The target is a methyl-accepting chemotaxis protein from Lactobacillaceae, possibly a single domain of it: MKKNLMMVYGQTLSRTIADTEDVQKDLEPYYTKLKTAMDADKLSDLSDADFADIQSEFQDGTDRYLSYNDKLKKLQAPARFMGKHQTLKHAYDTYANACQTMTDSLNVKEHTVDTKKFAQAEADQNEAMDRIIRLIQTIMSTNA

The starting binder is a nanobody: EVQLVESGGGLVQAGGSLRLSCVASGIDIKSALMAWYRQPPGNERDWVATILGRYATYADSVKGRFTVSRDNAKNTLYLQMNSLEPEDTATYYCWDLVFGIWGQGTLVTVSS

Co-folded model of the target and the binder:
Amino acid sequence: MKKNLMMVYGQTLSRTIADTEDVQKDLEPYYTKLKTAMDADKLSDLSDADFADIQSEFQDGTDRYLSYNDKLKKLQAPARFMGKHQTLKHAYDTYANACQTMTDSLNVKEHTVDTKKFAQAEADQNEAMDRIIRLIQTIMSTNA
Amino acid sequence: EVQLVESGGGLVQAGGSLRLSCVASGIDIKSALMAWYRQPPGNERDWVATILGRYATYADSVKGRFTVSRDNAKNTLYLQMNSLEPEDTATYYCWDLVFGIWGQGTLVTVSS
């Protein structure tokens, strides 16, 4: 059975969100360990191995987001959604780059975090994800 | 074959509550883009709520009164409706973006 453009588009959007959530779940224990130590002003209590593992996992997660970003850039949207798709691509690009910025805020050698950069990246991720979800909801409601 | 089957509709007095169910087969709701819509008598279908992974969004008219959720083990999407008003009277449908599949609908009637 030949899939129409909207079906392929919807499948890719659904996969992207599911894959993004899988990365978020994989990173959660590392984020929690780092954030708890940051909030308690106890980054120095993290071992060399702990800090290196956190940075490595953050980079792995960022690389996964960047690969999904590339898939969205290549995705052909139905004509009626071309404008919304451009906005969606921009929002996801912002999300993925903010994740890279957060990863880059870690100094593994010194066991420090650029807390202003980290906080801004966290805010940018949250805002971008909210936009992503709202755009997909709009696309779903228009297609109905 | 993909199917969506809504249930739980009925007659309820204003201020009351109902929980609607949408049982899915042929798709895994864990990774699906799912929504609830409603069609008031003589009107077009209106969006009610969307669940997208862990994220839920709501139409302004139902925000704070309706809650969407799912049970992945039962492959079932839920709509909890509280503080029902006569304006909520409609046939309620669940919908899947990927396959474009609607259920048959379940009628909710809210009396004064």

The site is almost entirely helical, drawing on target residues from M6 to D22 and from M129 to N143, with A144 in a loop at the chain's end. The nanobody meets it with all three CDR loops and some framework residues, numbered here sequentially along the chain. All structures and outcomes come from computation, and none has been measured in an experiment.

In the binder's CDR2, R54 hydrogen-bonds through its backbone to target E21 and Y55 rests on M129 and I133, while L97 in CDR3 touches M6, G10, M140 and N143. What do R54->H, Y55->Q and L97->N do together?

Prediction: The modelled interface deteriorates sharply, and no reliable pose emerges. Putting polar amides against two largely hydrophobic patches is a plausible cause.

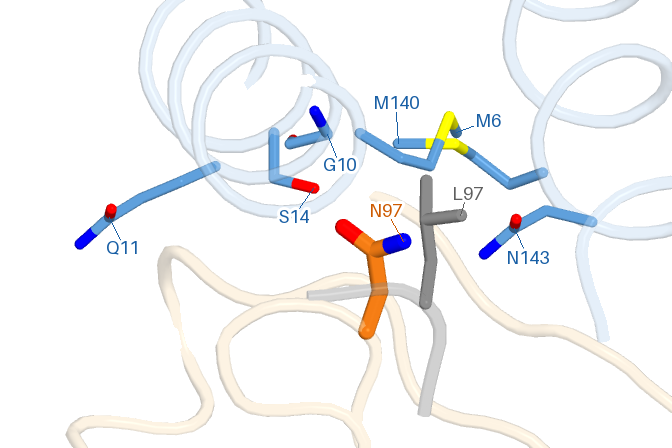
L97->N near target M6, G10, M140 and N143, with the old side chain gray, the new one orange and the target's residues blue. Dashes in these pictures mark polar contacts in a single prediction; the discussion ignores those that don't recur across predictions.

The binder's V98, in CDR3, lies against target Q11. What if V98->P is combined with R54->Y and Y55->F, at the contacts with E21, M129 and I133?

Prediction: The modelled interface deteriorates, leaving the binder's placement uncertain. Proline may constrain CDR3 awkwardly, though either CDR2 mutation could also be responsible.

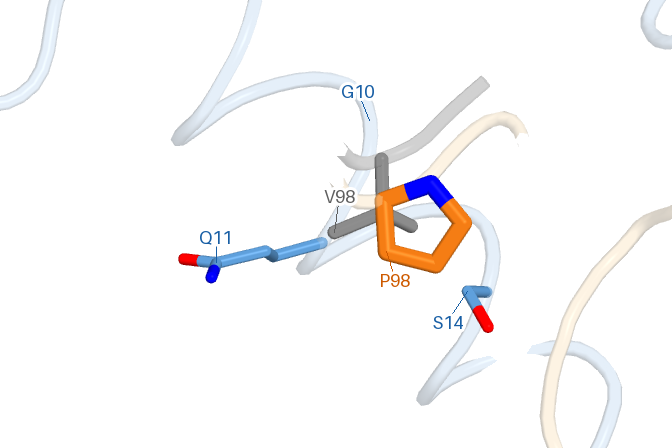
V98->P laid onto the earlier pose, beside target G10, Q11 and S14.

L33 in the binder's CDR1 covers target S14, I136 and M140, G53 in CDR2 grazes E21, and V98 meets Q11. How do L33->G, G53->A and V98->A fare?

Prediction: The modelled interface holds about level, so the starting design remains the current lead. G33 makes a backbone hydrogen bond to S14 as S31 loses one, A53 touches I17 and E21, and A98 keeps Q11. Gains and losses seem to cancel.

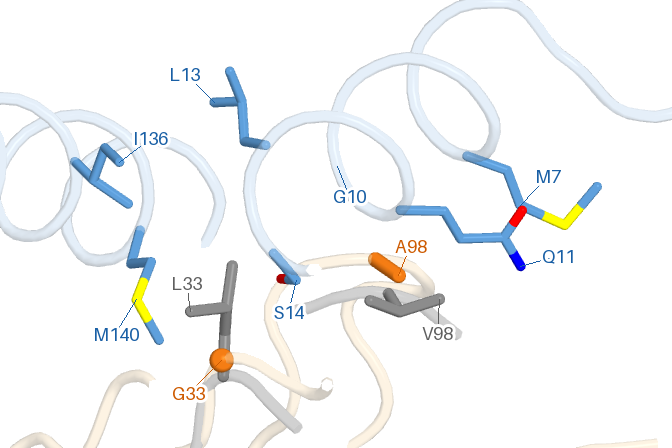
L33->G and V98->A, with target G10, Q11, S14, I136 and M140.

What happens with L97->F alone, where the binder's leucine sits among target M6, G10, M140 and N143?

Prediction: The modelled interface improves, and this becomes the current lead. F97 keeps those partners and adds F81 and I139. The larger ring probably fills a hydrophobic hollow, beside the side-chain-free G10, that leucine only partly occupies.

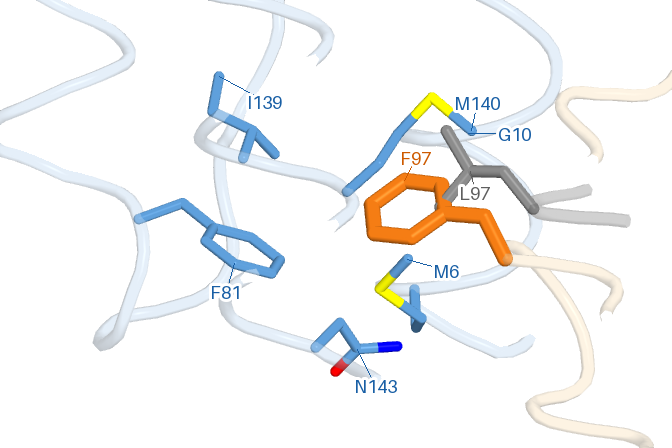
L97->F among target M6, G10, F81, I139, M140 and N143.

In the current lead, binder A32 brushes target S14, and T50 in CDR2 touches M140 and hydrogen-bonds to Q137. Y55 lies on E21, M129 and I133 and hydrogen-bonds to Q24. What follows from A32->N, T50->L and Y55->L?

Prediction: This round, the modelled interface deteriorates. N32 adds little, L50 loses the Q137 bond, and L55 gives up M129 and Q24 while keeping I133. A new backbone bond from L55 to E21 and a salt bridge from binder R54 to target D22 apparently fail to compensate.

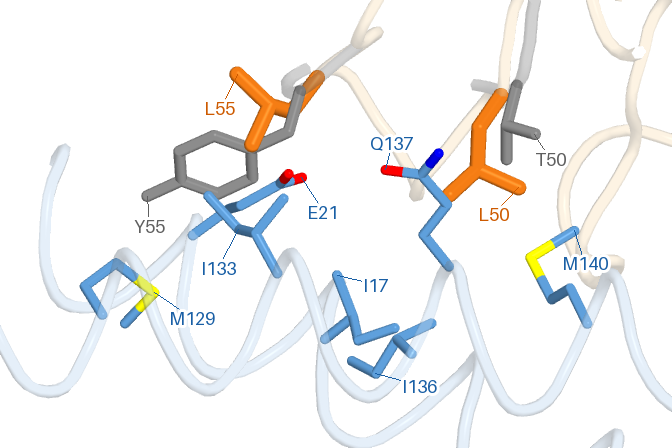
Y55->L and T50->L, with target E21, M129, I133, Q137 and M140.

Binder L33 now touches target S14 and M140, R54 hydrogen-bonds to E21 and Q24, and T57 in CDR2 skims I133 and Q137. Where do L33->D, R54->Q and T57->S take the design?

Prediction: The result is a steep deterioration of the modelled interface, with no dependable pose. Burying a carboxylate beside M140 is one likely cost.

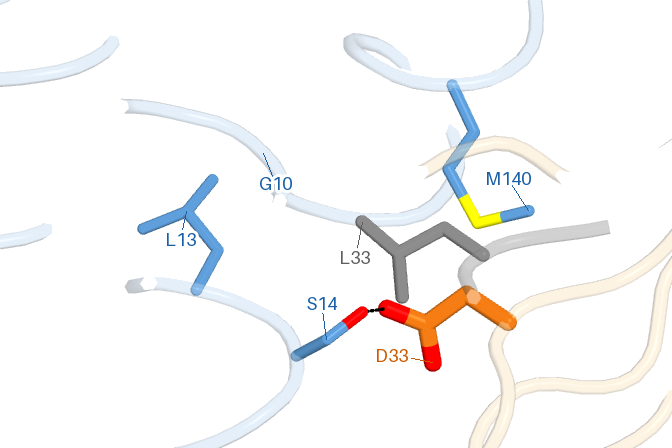
L33->D near target G10, L13, S14 and M140.

What about T50->R, Y55->M and F97->S, which alter the binder's contacts with target Q137, with I133 and its neighbours, and with the hollow around M6 and M140?

Prediction: The modelled interface deteriorates greatly, and the binder finds no settled position. A small, polar serine would leave the hollow mostly empty, although the round does not isolate that effect.

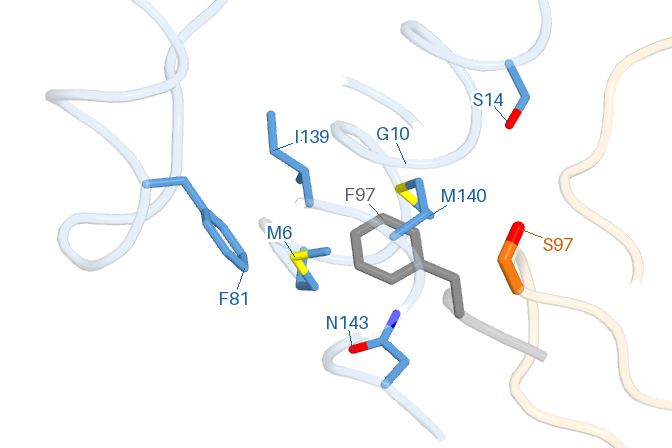
F97->S amid target M6, G10, F81, I139, M140 and N143.

How does T50->R behave by itself, replacing the binder threonine that bonds to target Q137 and touches M140?

Prediction: The modelled interface is essentially unchanged, and the mutation is not kept. R50 loses the hydrogen bond but lies along Q137, M140 and S141. The previous round's drop therefore probably owes more to positions 55 and 97.

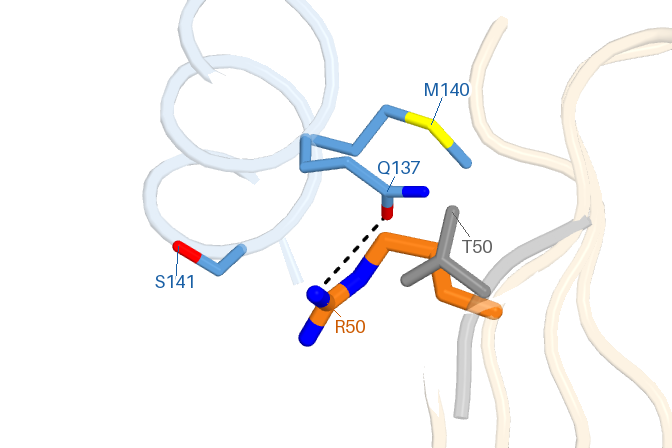
T50->R beside target Q137, M140 and S141.

L52 in the binder's CDR2 sits on target I133 and I136. What comes of L52->R, together with Y55->M beside I133 and F97->L in the hollow?

Prediction: The modelled interface deteriorates severely and yields no trustworthy pose. Leucine at 97 works in the starting design, so suspicion also falls on the charge placed against two isoleucines and on the loss of the Y55 ring.

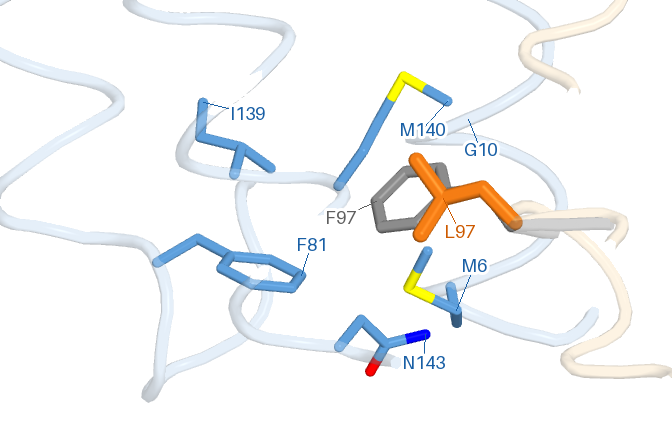
F97->L laid onto the earlier pose, with target M6, G10, F81, I139 and M140.

Binder F99 in CDR3 rests on target M7, F97 occupies the hollow, and T57 hardly reaches I133 and Q137. What is the effect of T57->Y, F97->N and F99->L?

Prediction: A large deterioration of the modelled interface follows, with the pose unresolved. As in the first round, asparagine at 97 looks a poor match for nonpolar surroundings.

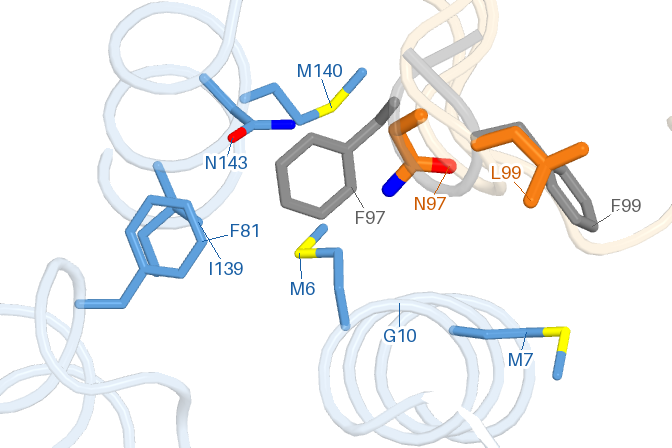
F97->N and F99->L laid onto the earlier pose, near target M6, M7, F81 and M140.

And T50->L alone, at the binder's contact with target Q137 and M140?

Prediction: The modelled interface deteriorates. L50 touches both residues but cannot hydrogen-bond through its side chain. Since arginine loses that bond harmlessly, the trouble may be leucine's branched, wholly nonpolar bulk beside Q137.

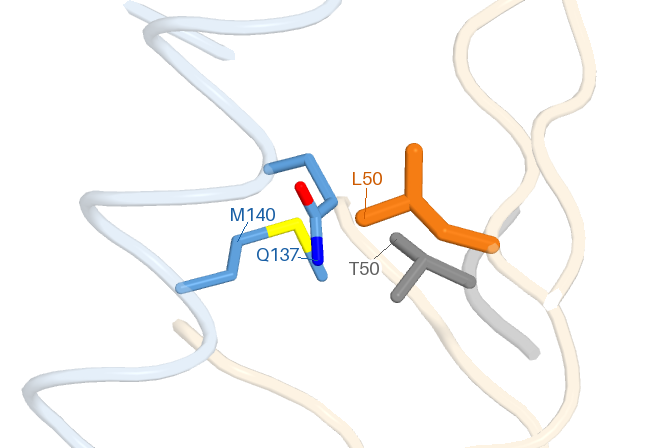
T50->L against target Q137 and M140.

In the current lead, binder V98 contacts target M7 and G10. What does V98->A do by itself?

Prediction: The modelled interface stays much as it is, and so does the current lead. A98 touches G10 and Q11, suggesting that valine's extra carbons contribute little.

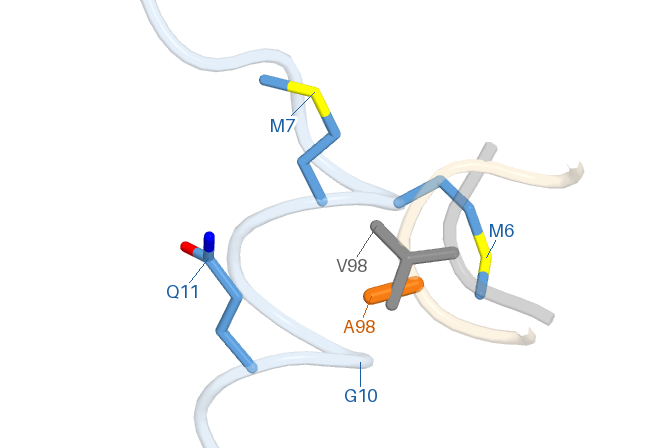
V98->A near target M6, M7, G10 and Q11.

How does the binder's CDR3 respond to F97->K, V98->F and F99->W, across its contacts with the hollow and with target M7 and G10?

Prediction: The modelled interface deteriorates markedly. K97 hydrogen-bonds to the backbone of M140 but abandons the rest of the hollow. F98 spreads over G10, Q11, S14 and M140, and W99 stays on M7. Aromatic bulk next door seemingly cannot replace the ring at 97.

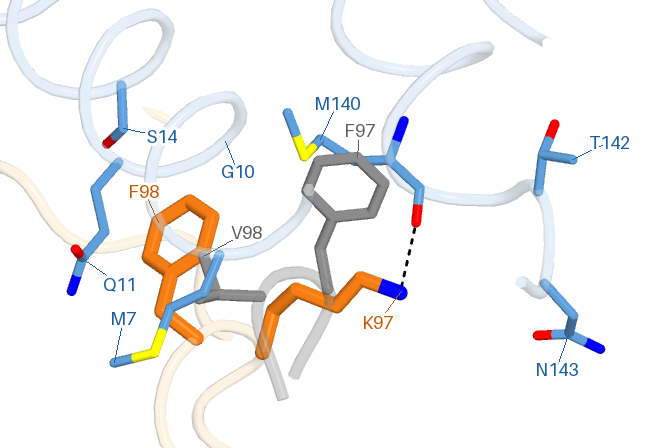
F97->K and V98->F, with target G10, Q11, S14, M140 and N143.

Binder L52 lies on target I133 and I136, G53 grazes I17 and E21, and F99 touches M7. What results from L52->E, G53->T and F99->Y?

Prediction: Here the modelled interface deteriorates heavily. All three gain hydrogen bonds: E52 to the Q137 backbone, T53 to E21 and Y99 to Q11. Yet E52 still sits against the isoleucines, and stripping water from its charge may cost more than these bonds return.

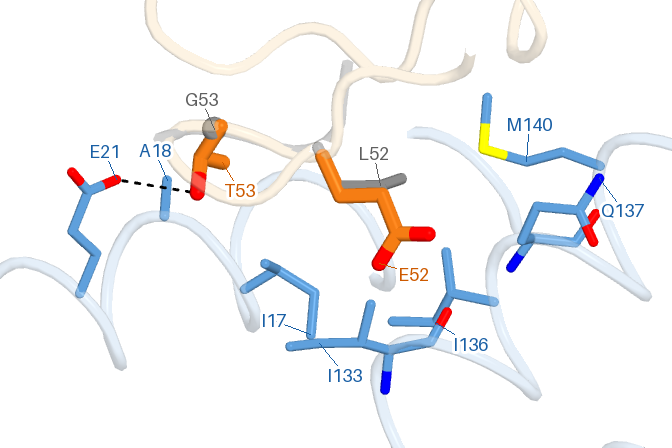
L52->E and G53->T, with target I17, E21, I133, I136 and Q137.

What of L33->Y, where the binder touches target S14 and M140, along with R54->N and Y55->I, which face E21, Q24 and, for Y55, M129 and I133?

Prediction: The modelled interface deteriorates drastically, and no convincing pose remains. Tyrosine may be too large for position 33, and the Y55 ring is gone as well.

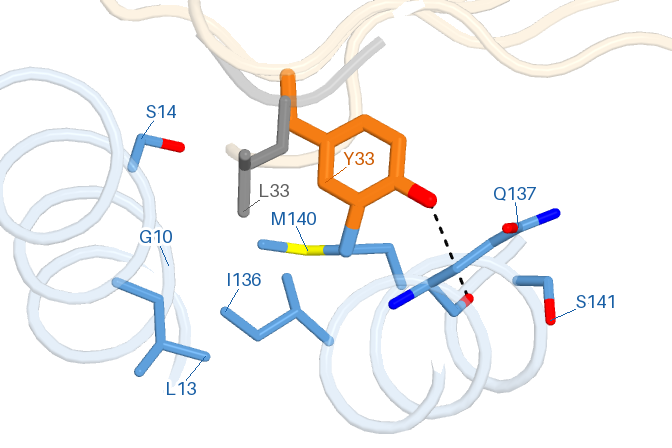
L33->Y near target L13, S14, I136 and M140.

In the binder's CDR1, S31 makes a backbone hydrogen bond to target S14 and M34 scarcely meets M140, while R54 in CDR2 engages E21 and Q24. How do S31->Y, M34->L and R54->S turn out?

Prediction: The modelled interface improves, and all three mutations join F97 in the current lead. Y31 keeps the S14 bond, lies over R15 and A18, and hydrogen-bonds to R15. S54 retains the backbone bond to E21 and adds another, while L34 stays marginal. Both the wider CDR1 surface and the extra E21 bond could contribute.

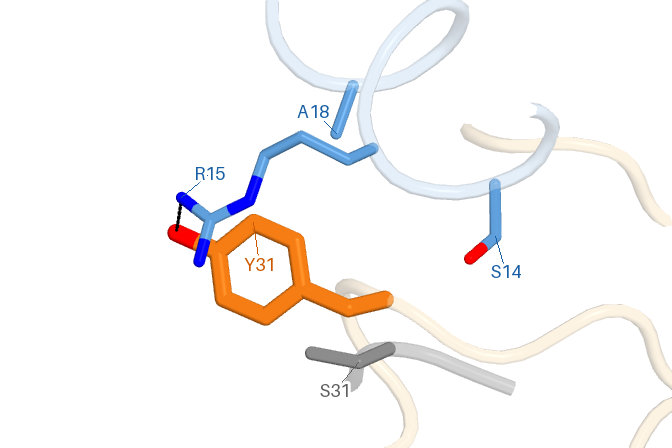
S31->Y beside target S14, R15 and A18.

In this design, binder L33 touches target S14, I136 and M140, V98 touches M7, G10 and Q11, and A56 in CDR2 has no lasting contact. What do L33->G, A56->T and V98->A bring?

Prediction: The modelled interface improves, making this the current lead. G33 takes over the S14 backbone bond from Y31, A98 keeps G10 and Q11, and T56 stays clear of the target. Binder L52 gains S14 and I17, and Y55 gains I17, so smaller side chains may let CDR2 settle closer. L33->G and V98->A appear earlier in a neutral round, however, so context probably matters and no single mutation earns the credit.

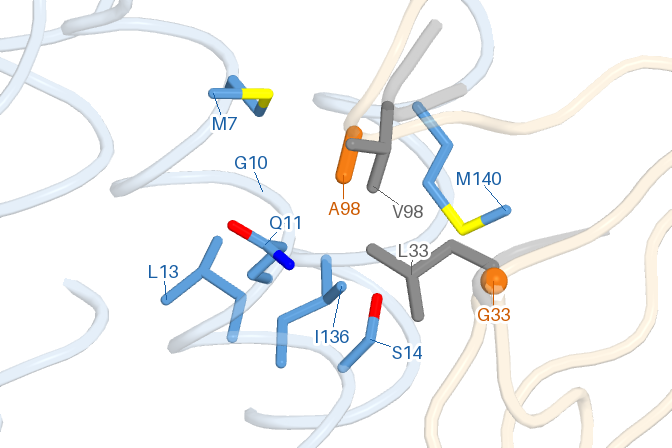
V98->A and L33->G, with target G10, Q11, S14, I136 and M140.

That design is the best overall, with a confidently modelled interface predicted to be far better than the starting one. It carries S31->Y, L33->G, M34->L, R54->S, A56->T, L97->F and V98->A: EVQLVESGGGLVQAGGSLRLSCVASGIDIKYAGLAWYRQPPGNERDWVATILGSYTTYADSVKGRFTVSRDNAKNTLYLQMNSLEPEDTATYYCWDFAFGIWGQGTLVTVSS

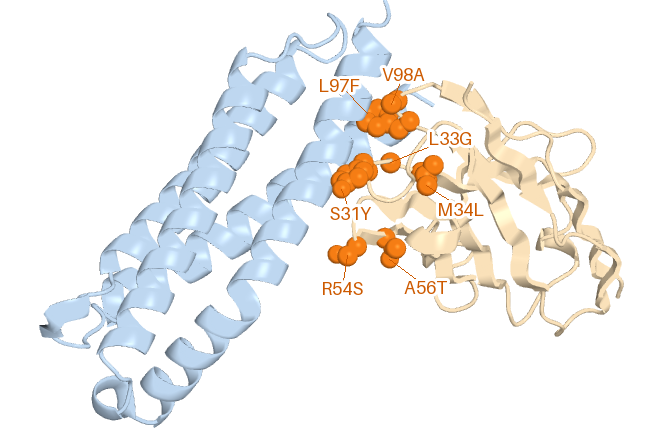
The final complex, with the target pale blue, the binder pale orange and the side chains that differ from the start as orange spheres.

What, then, does this target want? The predictions favor a hydrophobic core with polar contacts along its edge. The clearest preference is phenylalanine at binder position 97, among target M6, G10, I139, M140 and N143. The favored design also keeps W95 on M140, N143 and A144, L52 on I17, I136 and M140, Y55 on I17 and I133, and F99 on M7. At the edge, it places Y31 over R15 and A18, bonds S54 to E21 and the G33 backbone to S14, and pairs K30 with D22 in a salt bridge. Positions 33 and 98 can be small, and 50 accepts threonine or arginine.

The predictions disfavor leucine at 50. Less certainly, because these mutations come only in groups, they disfavor polar or charged side chains at 97, charges at 52, aspartate or tyrosine at 33, and replacing Y55. Extra hydrogen bonds are not expected to make up for disturbing the hydrophobic core.